The site on this target, a SnoaL-like domain-containing protein from Bacteroidota, posed a problem of mixed chemistry. Nonpolar side chains on a helix and neighboring strands lay among acidic and basic ones, so a binder had to cover greasy surface without stranding the charges beside it.

Target sequence: MNNYKALVKEAFSKVLMDPIFDEEMIARYFDVSYRQFVDGKELNYEQFVAHMALVKQRTTRLEFLYNTVIEEGNIVFTNHIVTATKPDGTVASAHLIAEFHIENGKITYCSELSRLLSGPEEDRDLGSAH

Starting binder, a 90-residue minibinder: SNQMADEVAEVLENEGLDELAELVVKTIEEYQGLGDSKLLQKKVIEAFDKYQAENPDAPSPQMMFLILAIVIAIIIKAFKEAARRAASGQ

A model of the two together, with the target as the first chain:
């Protein structure tokens, strides 16, 4: 039985919300063919891994609030709010709509749009699924 | 030739960041020979921060962060390739 929504939520928990940068954990949930589109900018797998390392360097905590998560076949859409806490204790939050594709138990694609809810504009990217 | 520096320069020049490309290429040339990927990454991040602080017309902080991730990925790839060649007994 496939539960693609559960896989995406687990990836958020294990890869994004975990403050530890862990390439093996990333590889467990994301296929090496992974492509991500953030507001029209494309990242491949290696660029995504590098981006995650930068995010972990600039945050101490990420929290996710799921508004809606739906799936149709191997496609998952999320409507969620992410809140990032920075090392100096300040907080930024963003609202994201994201589309994920899953193949063979791993995420192969994400396309997302985001809107900053609070905090400076430079913090919008800290909570993205890249 | 310096393949890492050429790839980084191409990325930055394609984004219209020719001045930053020059700064980052000089940084790569200065630090690459020390064989320390993390140090080079740190110095490149510092160059991006300096450029953003000095250039109010730079792309948005979000776009600069994505571009930085692309550049860092090139650096990581180059050091992994160099380590692989060294391990093969070249």
């Amino acid at each position: 039985m496939n539960n693609y929504k559960a896989l995406v939520k687990e990836a958020f928990s294990k890869v994004l919300m975990d403050p530890i940068f862990d390439e093996e954990m990333i590889a467990r949930y994301f296929d090496v063919s992974y492509r991500q589109f953030v507001d029209g900018k494309e990242l491949n797998y290696e660029q995504f891994v590098a981006h995650m390392a930068l995010v972990k360097q600039r945050t101490t905590r990420l929290e996710f609030l799921y508004n809606t998560v739906i799936e149709e076949g191997n496609i998952v859409f999320t409507n969620h709010i992410v809140t990032a806490t920075k090392p100096d204790g300040t907080v930024a939050s963003a609202h994201l709509i994201a589309e994920f594709h899953i193949e063979n138990g791993k995420i192969t694609y994400c396309s997302e749009l985001s809107r900053l809810l609070s905090g400076p504009e430079e913090d919008r990217d800290l909570g993205s699924a890249h | 030739s310096n393949q890492m520096a050429d790839e980084v320069a191409e990325v930055l020049e394609n984004e219209g960041l020719d001045e930053l490309a020059e700064l980052v290429v000089k940084t790569i040339e200065e630090y690459q020979g020390l064989g320390d990927s993390k140090l080079l990454q740190k110095k490149v991040i510092e160059a991006f921060d300096k450029y953003q602080a000095e250039n109010p017309d730079a792309p948005s902080p979000q776009m600069m962060f994505l571009i930085l991730a692309i550049v860092i990925a090139i650096i990581i790839k180059a050091f992994k390739e160099a380590a692989r060649r060294a391990a093969s007994g070249q």

The binder met this site mainly through its fourth helix. Every structure, and every judgment that binding rose, fell or held, was computed rather than measured. Each variant was built on the baseline, the best design up to that point, and compared with it.

## Variant 1: D49E and A69E

Binder Asp49, in helix 3, grazed target Arg58, while Ala69, in helix 4, packed against target His51. With both mutated to glutamate, predicted affinity sank below the baseline. No reliable pose emerged. A long, charged side chain may have been hard to bury at position 69, but the two mutations were not separated.

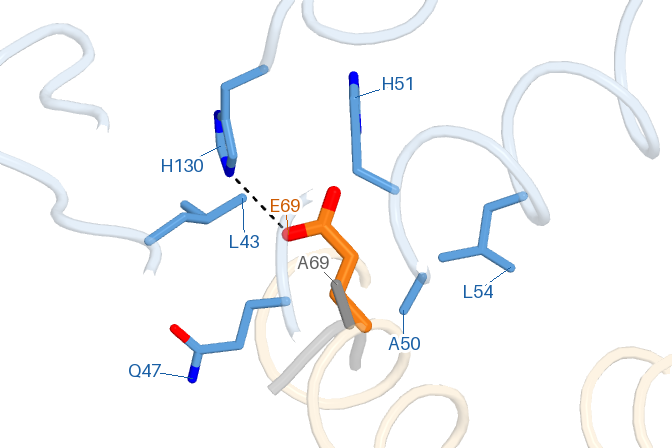
A69E near target Gln47, Ala50, His51 and Leu54, with the old side chain gray, the new one orange and target residues blue. These views use one predicted model apiece and draw its polar contacts as dashes; some don't hold up in repeat predictions, and the text doesn't count them.

## Variant 2: L68I

Binder Leu68 lay against Leu54 on the target helix. L68I left the design a weaker binder in the prediction, and its placement was uncertain. Isoleucine is just as nonpolar as leucine but branches closer to the backbone, which may have suited the helix or the fit against Leu54 less well.

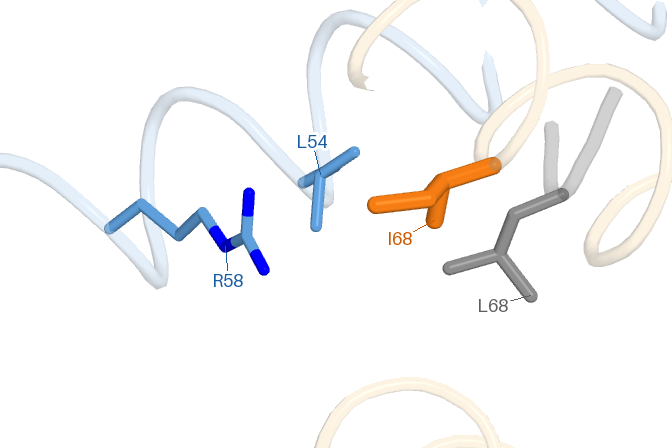
L68I beside target Leu54 and Arg58.

## Variant 3: F65L and L66E

Binder Phe65 spread across target His51, Leu54, Val55, Arg58, Asp125 and Leu126, and Leu66 rested on target Val38 and Lys41. Together, F65L and L66E rendered the binder far less potent in predicted binding. The complex could not be modelled with confidence. A smaller side chain at 65 and a charge facing Val38 could each have undermined nonpolar packing.

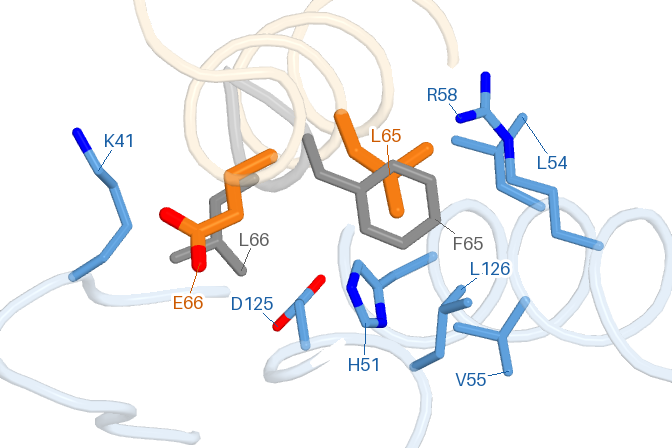
F65L and L66E among target Lys41, His51, Leu54, Val55 and Arg58.

## Variant 4: M63I

Binder Met63 packed against target Lys41. Our model estimated that M63I left binding essentially unchanged. Ile63 only brushed the lysine, while binder Gln62 gained packing against target Arg124, perhaps offsetting the loss. The baseline kept methionine.

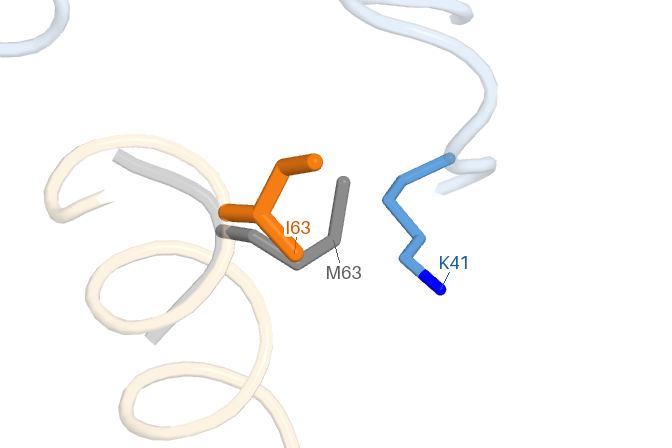
M63I next to target Lys41.

## Variant 5: A69P and I70V

Binder Ala69 sat against target His51, and Ile70 against target Leu43 and Gln47. Binding was evaluated for A69P with I70V, and the pair was predicted to hurt it severely. No dependable pose was found. Proline lacks the backbone hydrogen that a helix needs and plausibly distorted helix 4, though the shorter valine may also have contributed.

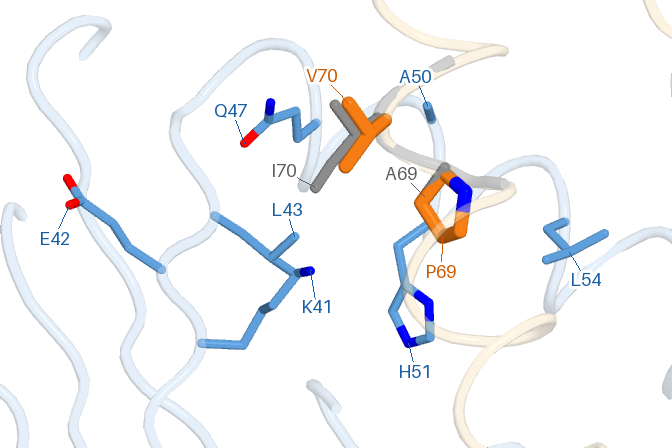
A69P and I70V facing target Leu43, Gln47, Ala50 and His51.

## Variant 6: I45K

Binder Ile45, in helix 3, made glancing contact with target Leu54, Gln57 and Arg58. The I45K variant's predicted affinity fell below the baseline, with no well-defined binding pose. Lysine would have brought a positive charge near Arg58 and removed a compact nonpolar neighbor of Leu54, either of which could have been costly.

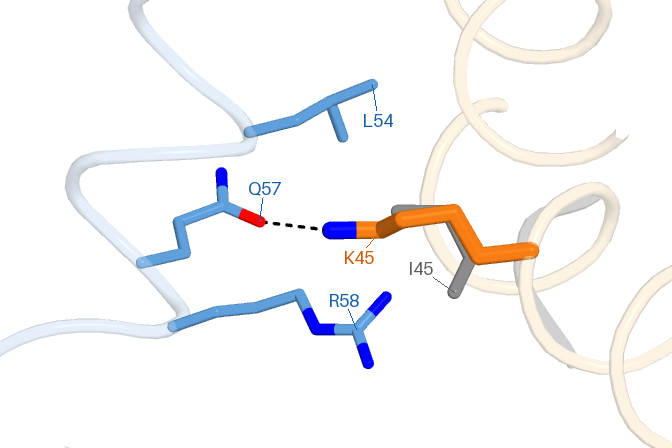
I45K near target Leu54, Gln57 and Arg58.

## Variant 7: F65W

The ring of binder Phe65 covered target His51, Leu54, Val55 and Arg58 and reached Asp125 and Leu126. F65W left the design about an equally good binder, as computed. Trp65 packed only against Arg58, so the contacts did not explain why predicted binding held. The baseline retained phenylalanine.

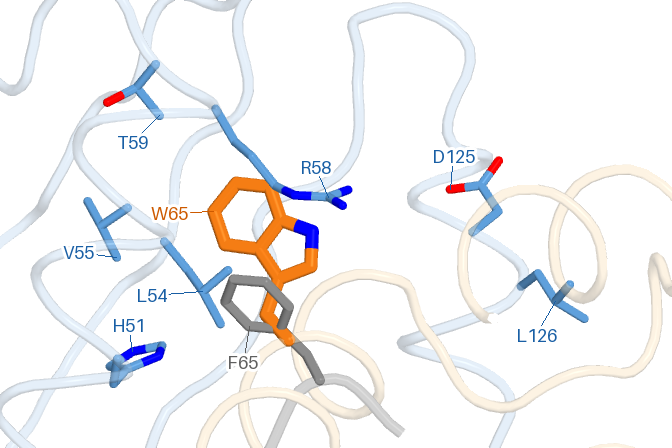
F65W among target His51, Leu54, Val55, Arg58, Asp125 and Leu126.

## Variant 8: I72V

Binder Ile72 packed against Ala50 on the target helix. I72V rendered the binder more potent in predicted binding. Val72 kept the Ala50 contact and also met target Leu54. Removing one carbon may have let the two helices settle together more comfortably without giving up a nonpolar surface. This variant became the baseline.

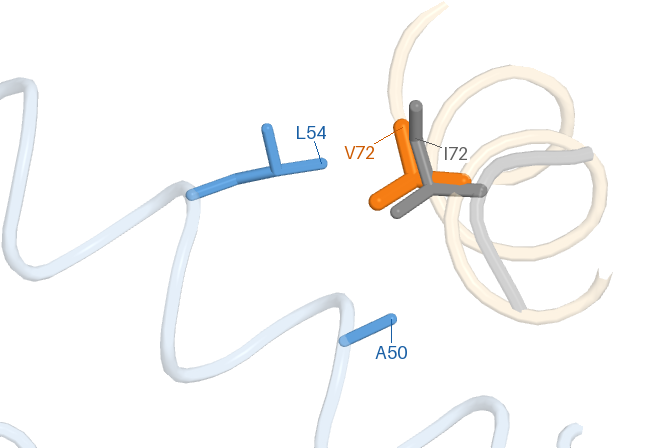
I72V against target Ala50 and Leu54.

## Variant 9: L66R

Binder Leu66 lay on Val38 and Lys41 of the target strands. Our model estimated that L66R greatly diminished binding, and it gave no trustworthy pose. Arginine probably matched poorly with both the nonpolar valine and the positive lysine. Since the earlier variant carrying glutamate here had also fared badly, the need seemed to be for nonpolar packing more than for a particular charge.

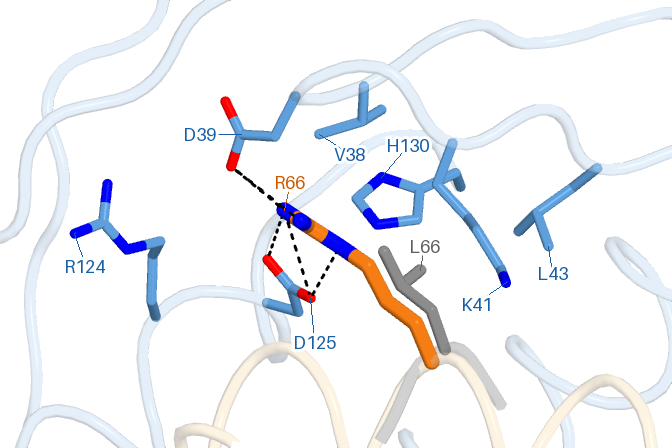
L66R near target Val38, Asp39, Lys41 and Leu43.

## Variant 10: L66G and I70V

In the baseline, binder Leu66 touched target Val38 and Lys41, and Ile70 touched target Lys41, Leu43 and Gln47. When binding was evaluated for L66G with I70V, the prediction was far worse. The binder could not be placed reliably. Both mutations removed carbon from the same patch, and glycine also tends to loosen helices, but their shares of the loss remained unknown.

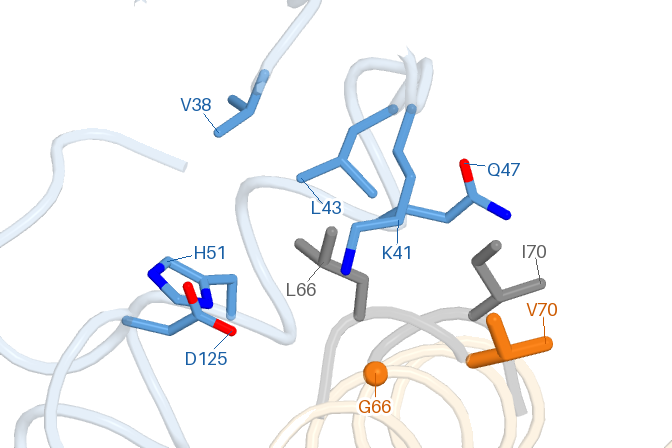
L66G and I70V opposite target Val38, Lys41, Leu43 and Gln47.

## Variant 11: I45Y

Binder Ile45 now packed against target Leu54. The I45Y variant's computed affinity dropped below the baseline. Tyr45 formed a hydrogen bond to target Arg58 but gave up the Leu54 contact. Taken with the lysine result, this suggested that compact nonpolar packing was worth more here than a longer side chain with a polar tip.

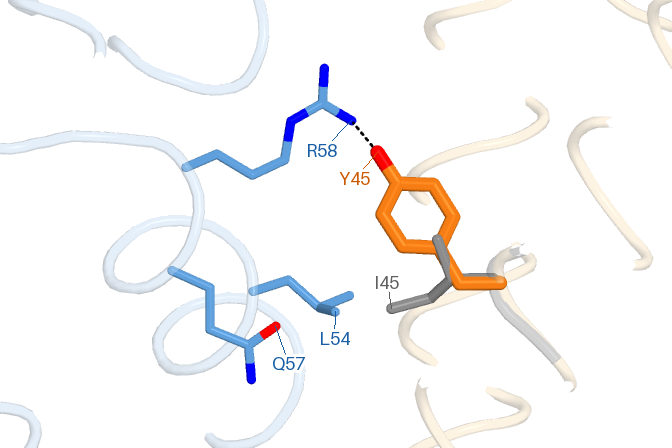
I45Y beside target Leu54, Gln57 and Arg58.

## Variant 12: F65W with Val72 in place

In the Val72 baseline, binder Phe65 contacted target His51, Leu54, Val55, Arg58 and Asp125. This time F65W was predicted to leave the design a weaker binder. Trp65 reached Val55 and Arg58 but lost the others. The larger ring seemed to cover the patch less well in both backgrounds, although the contacts did not show why it carried a cost only in this one.

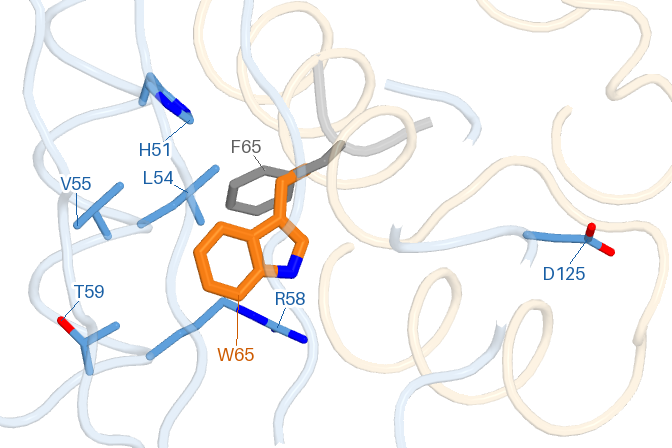
F65W near target His51, Leu54, Val55, Arg58 and Asp125.

## Variant 13: Q62R and F65M

Binder Gln62 hydrogen-bonded to target Asp39 and Arg124 and packed against Asp125, while Phe65 covered target His51, Leu54, Val55, Arg58 and Asp125. Q62R with F65M rendered the binder far more potent in predicted binding.

Arg62 formed salt bridges with target Asp39 and Glu112 and a hydrogen bond to Ser114. Met65 preserved the packing on His51, Leu54, Val55 and Arg58, although binder Val72 lost touch with Leu54. Arginine's long reach and positive charge plausibly suited the acidic groups, and flexible methionine could mold itself to the target helix. Neither mutation was tried alone, so the credit belonged to the pair, and both entered the baseline.

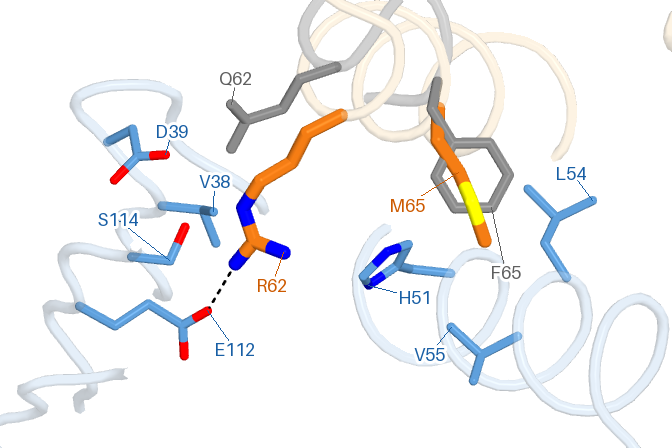
Q62R and F65M with target Asp39, His51, Leu54, Val55, Glu112 and Ser114.

## Variant 14: A69L

Binder Ala69 still packed against target His51. Our model estimated that A69L sharply diminished binding, and no credible pose resulted. Leucine is uncharged and favors helices, so size was the likely obstacle. A tight space against His51 would also fit the losses predicted for the variants with glutamate or proline here.

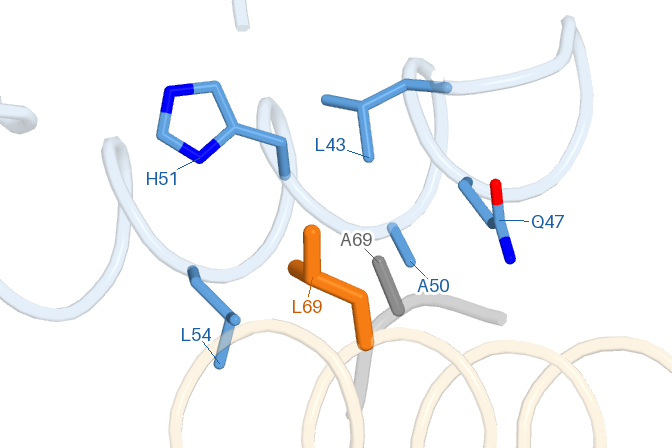
A69L among target Leu43, Gln47, Ala50, His51 and Leu54.

## Variant 15: M63V

Binder Met63 continued to rest on target Lys41. Binding was evaluated for M63V, which was predicted to hurt it. Val63 only skimmed the lysine. Shorter reach may have mattered, but isoleucine had loosened the same contact at no evident cost in an earlier baseline, so that contact was an incomplete explanation.

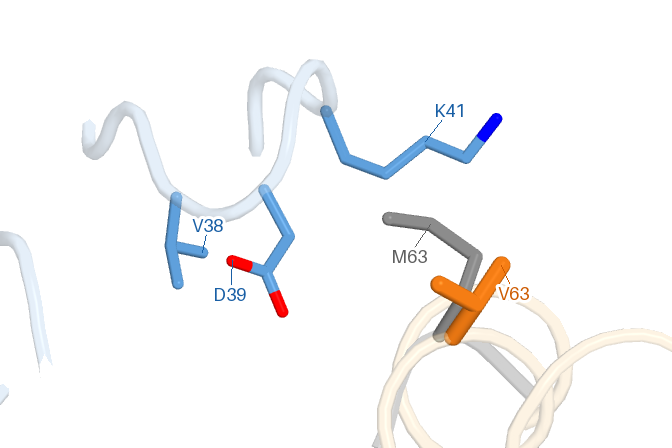
M63V near target Val38, Asp39 and Lys41.

## Variant 16: M63V and A73M

Binder Met63 packed against target Lys41, and Ala73 against target Gln47. With M63V and A73M together, predicted affinity sank far below the baseline. Val63 grazed target Asp39 and Lys41, Met73 packed on Glu46 and Gln47, and binder Lys77 gained a salt bridge to target Glu46. The loss exceeded that of M63V alone, suggesting that the bulkier residue at 73 added a cost in this background, which the new contacts did not explain.

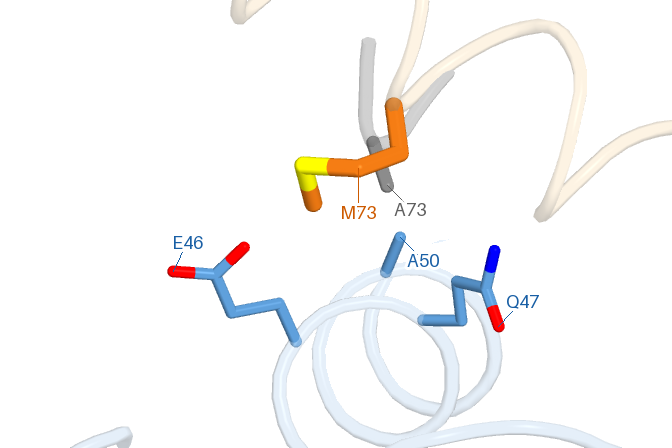
A73M beside target Glu46, Gln47 and Ala50.

## Variant 17: E15D

Binder Glu15, in helix 1, formed a salt bridge with target Lys41. E15D left the design a stronger binder in the prediction. Asp15 kept the same bridge. The shorter acid may have held its charge in place with less freedom to lose, but the contacts themselves showed no reason for the gain. The mutation was carried forward.

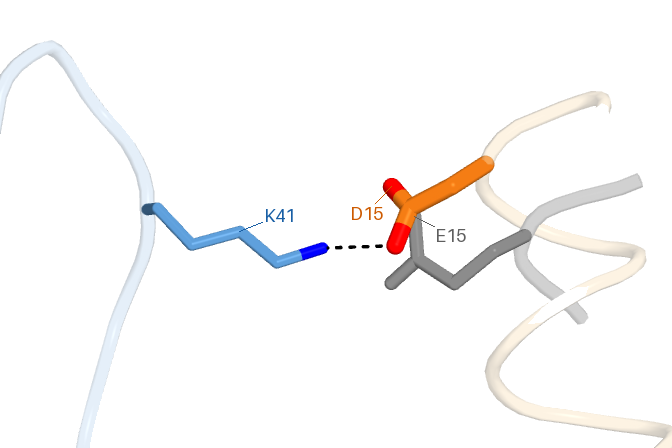
E15D next to target Lys41.

## What the predictions favored

The best design carried E15D, Q62R, F65M and I72V. Its predicted binding was far better than that of the starting binder, and its interface was modelled with confidence.

Final binder: SNQMADEVAEVLENDGLDELAELVVKTIEEYQGLGDSKLLQKKVIEAFDKYQAENPDAPSPRMMMLILAIVVAIIIKAFKEAARRAASGQ

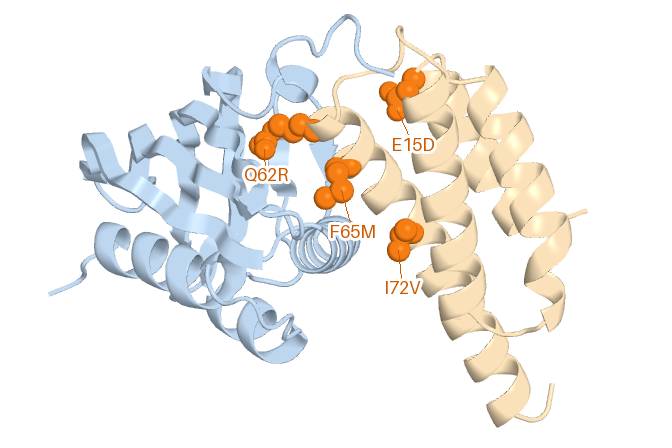
The final complex, with the target pale blue, the binder pale orange and side chains that differ from the start shown as orange spheres.

The predictions favored a closely fitted nonpolar face on binder helix 4. Met65 covered target His51, Leu54, Val55 and Arg58, while Leu66 lay against Val38, Lys41, Leu43 and His51. Binder Leu68 and, from helix 3, Ile45 packed on target Leu54, and Met63 and Ile70 lined target Lys41. Small side chains suited the closest approaches to the target helix, with binder Ala69 at His51, Val72 at Ala50 and Ala73 at Gln47.

Around that face, the favored design paired opposite charges. Binder Asp15 met target Lys41, and binder Asp49 met target Arg58. Arg62, introduced together with Met65, bridged to target Glu112 and hydrogen-bonded to Ser114 in the final model.

The predictions argued against added bulk at binder position 69 and probably 73, charge at 66, lysine or tyrosine at 45, isoleucine at 68 and valine at 63. Tryptophan at 65 offered no gain, and proline or glycine within helix 4 appeared only in variants with large predicted losses.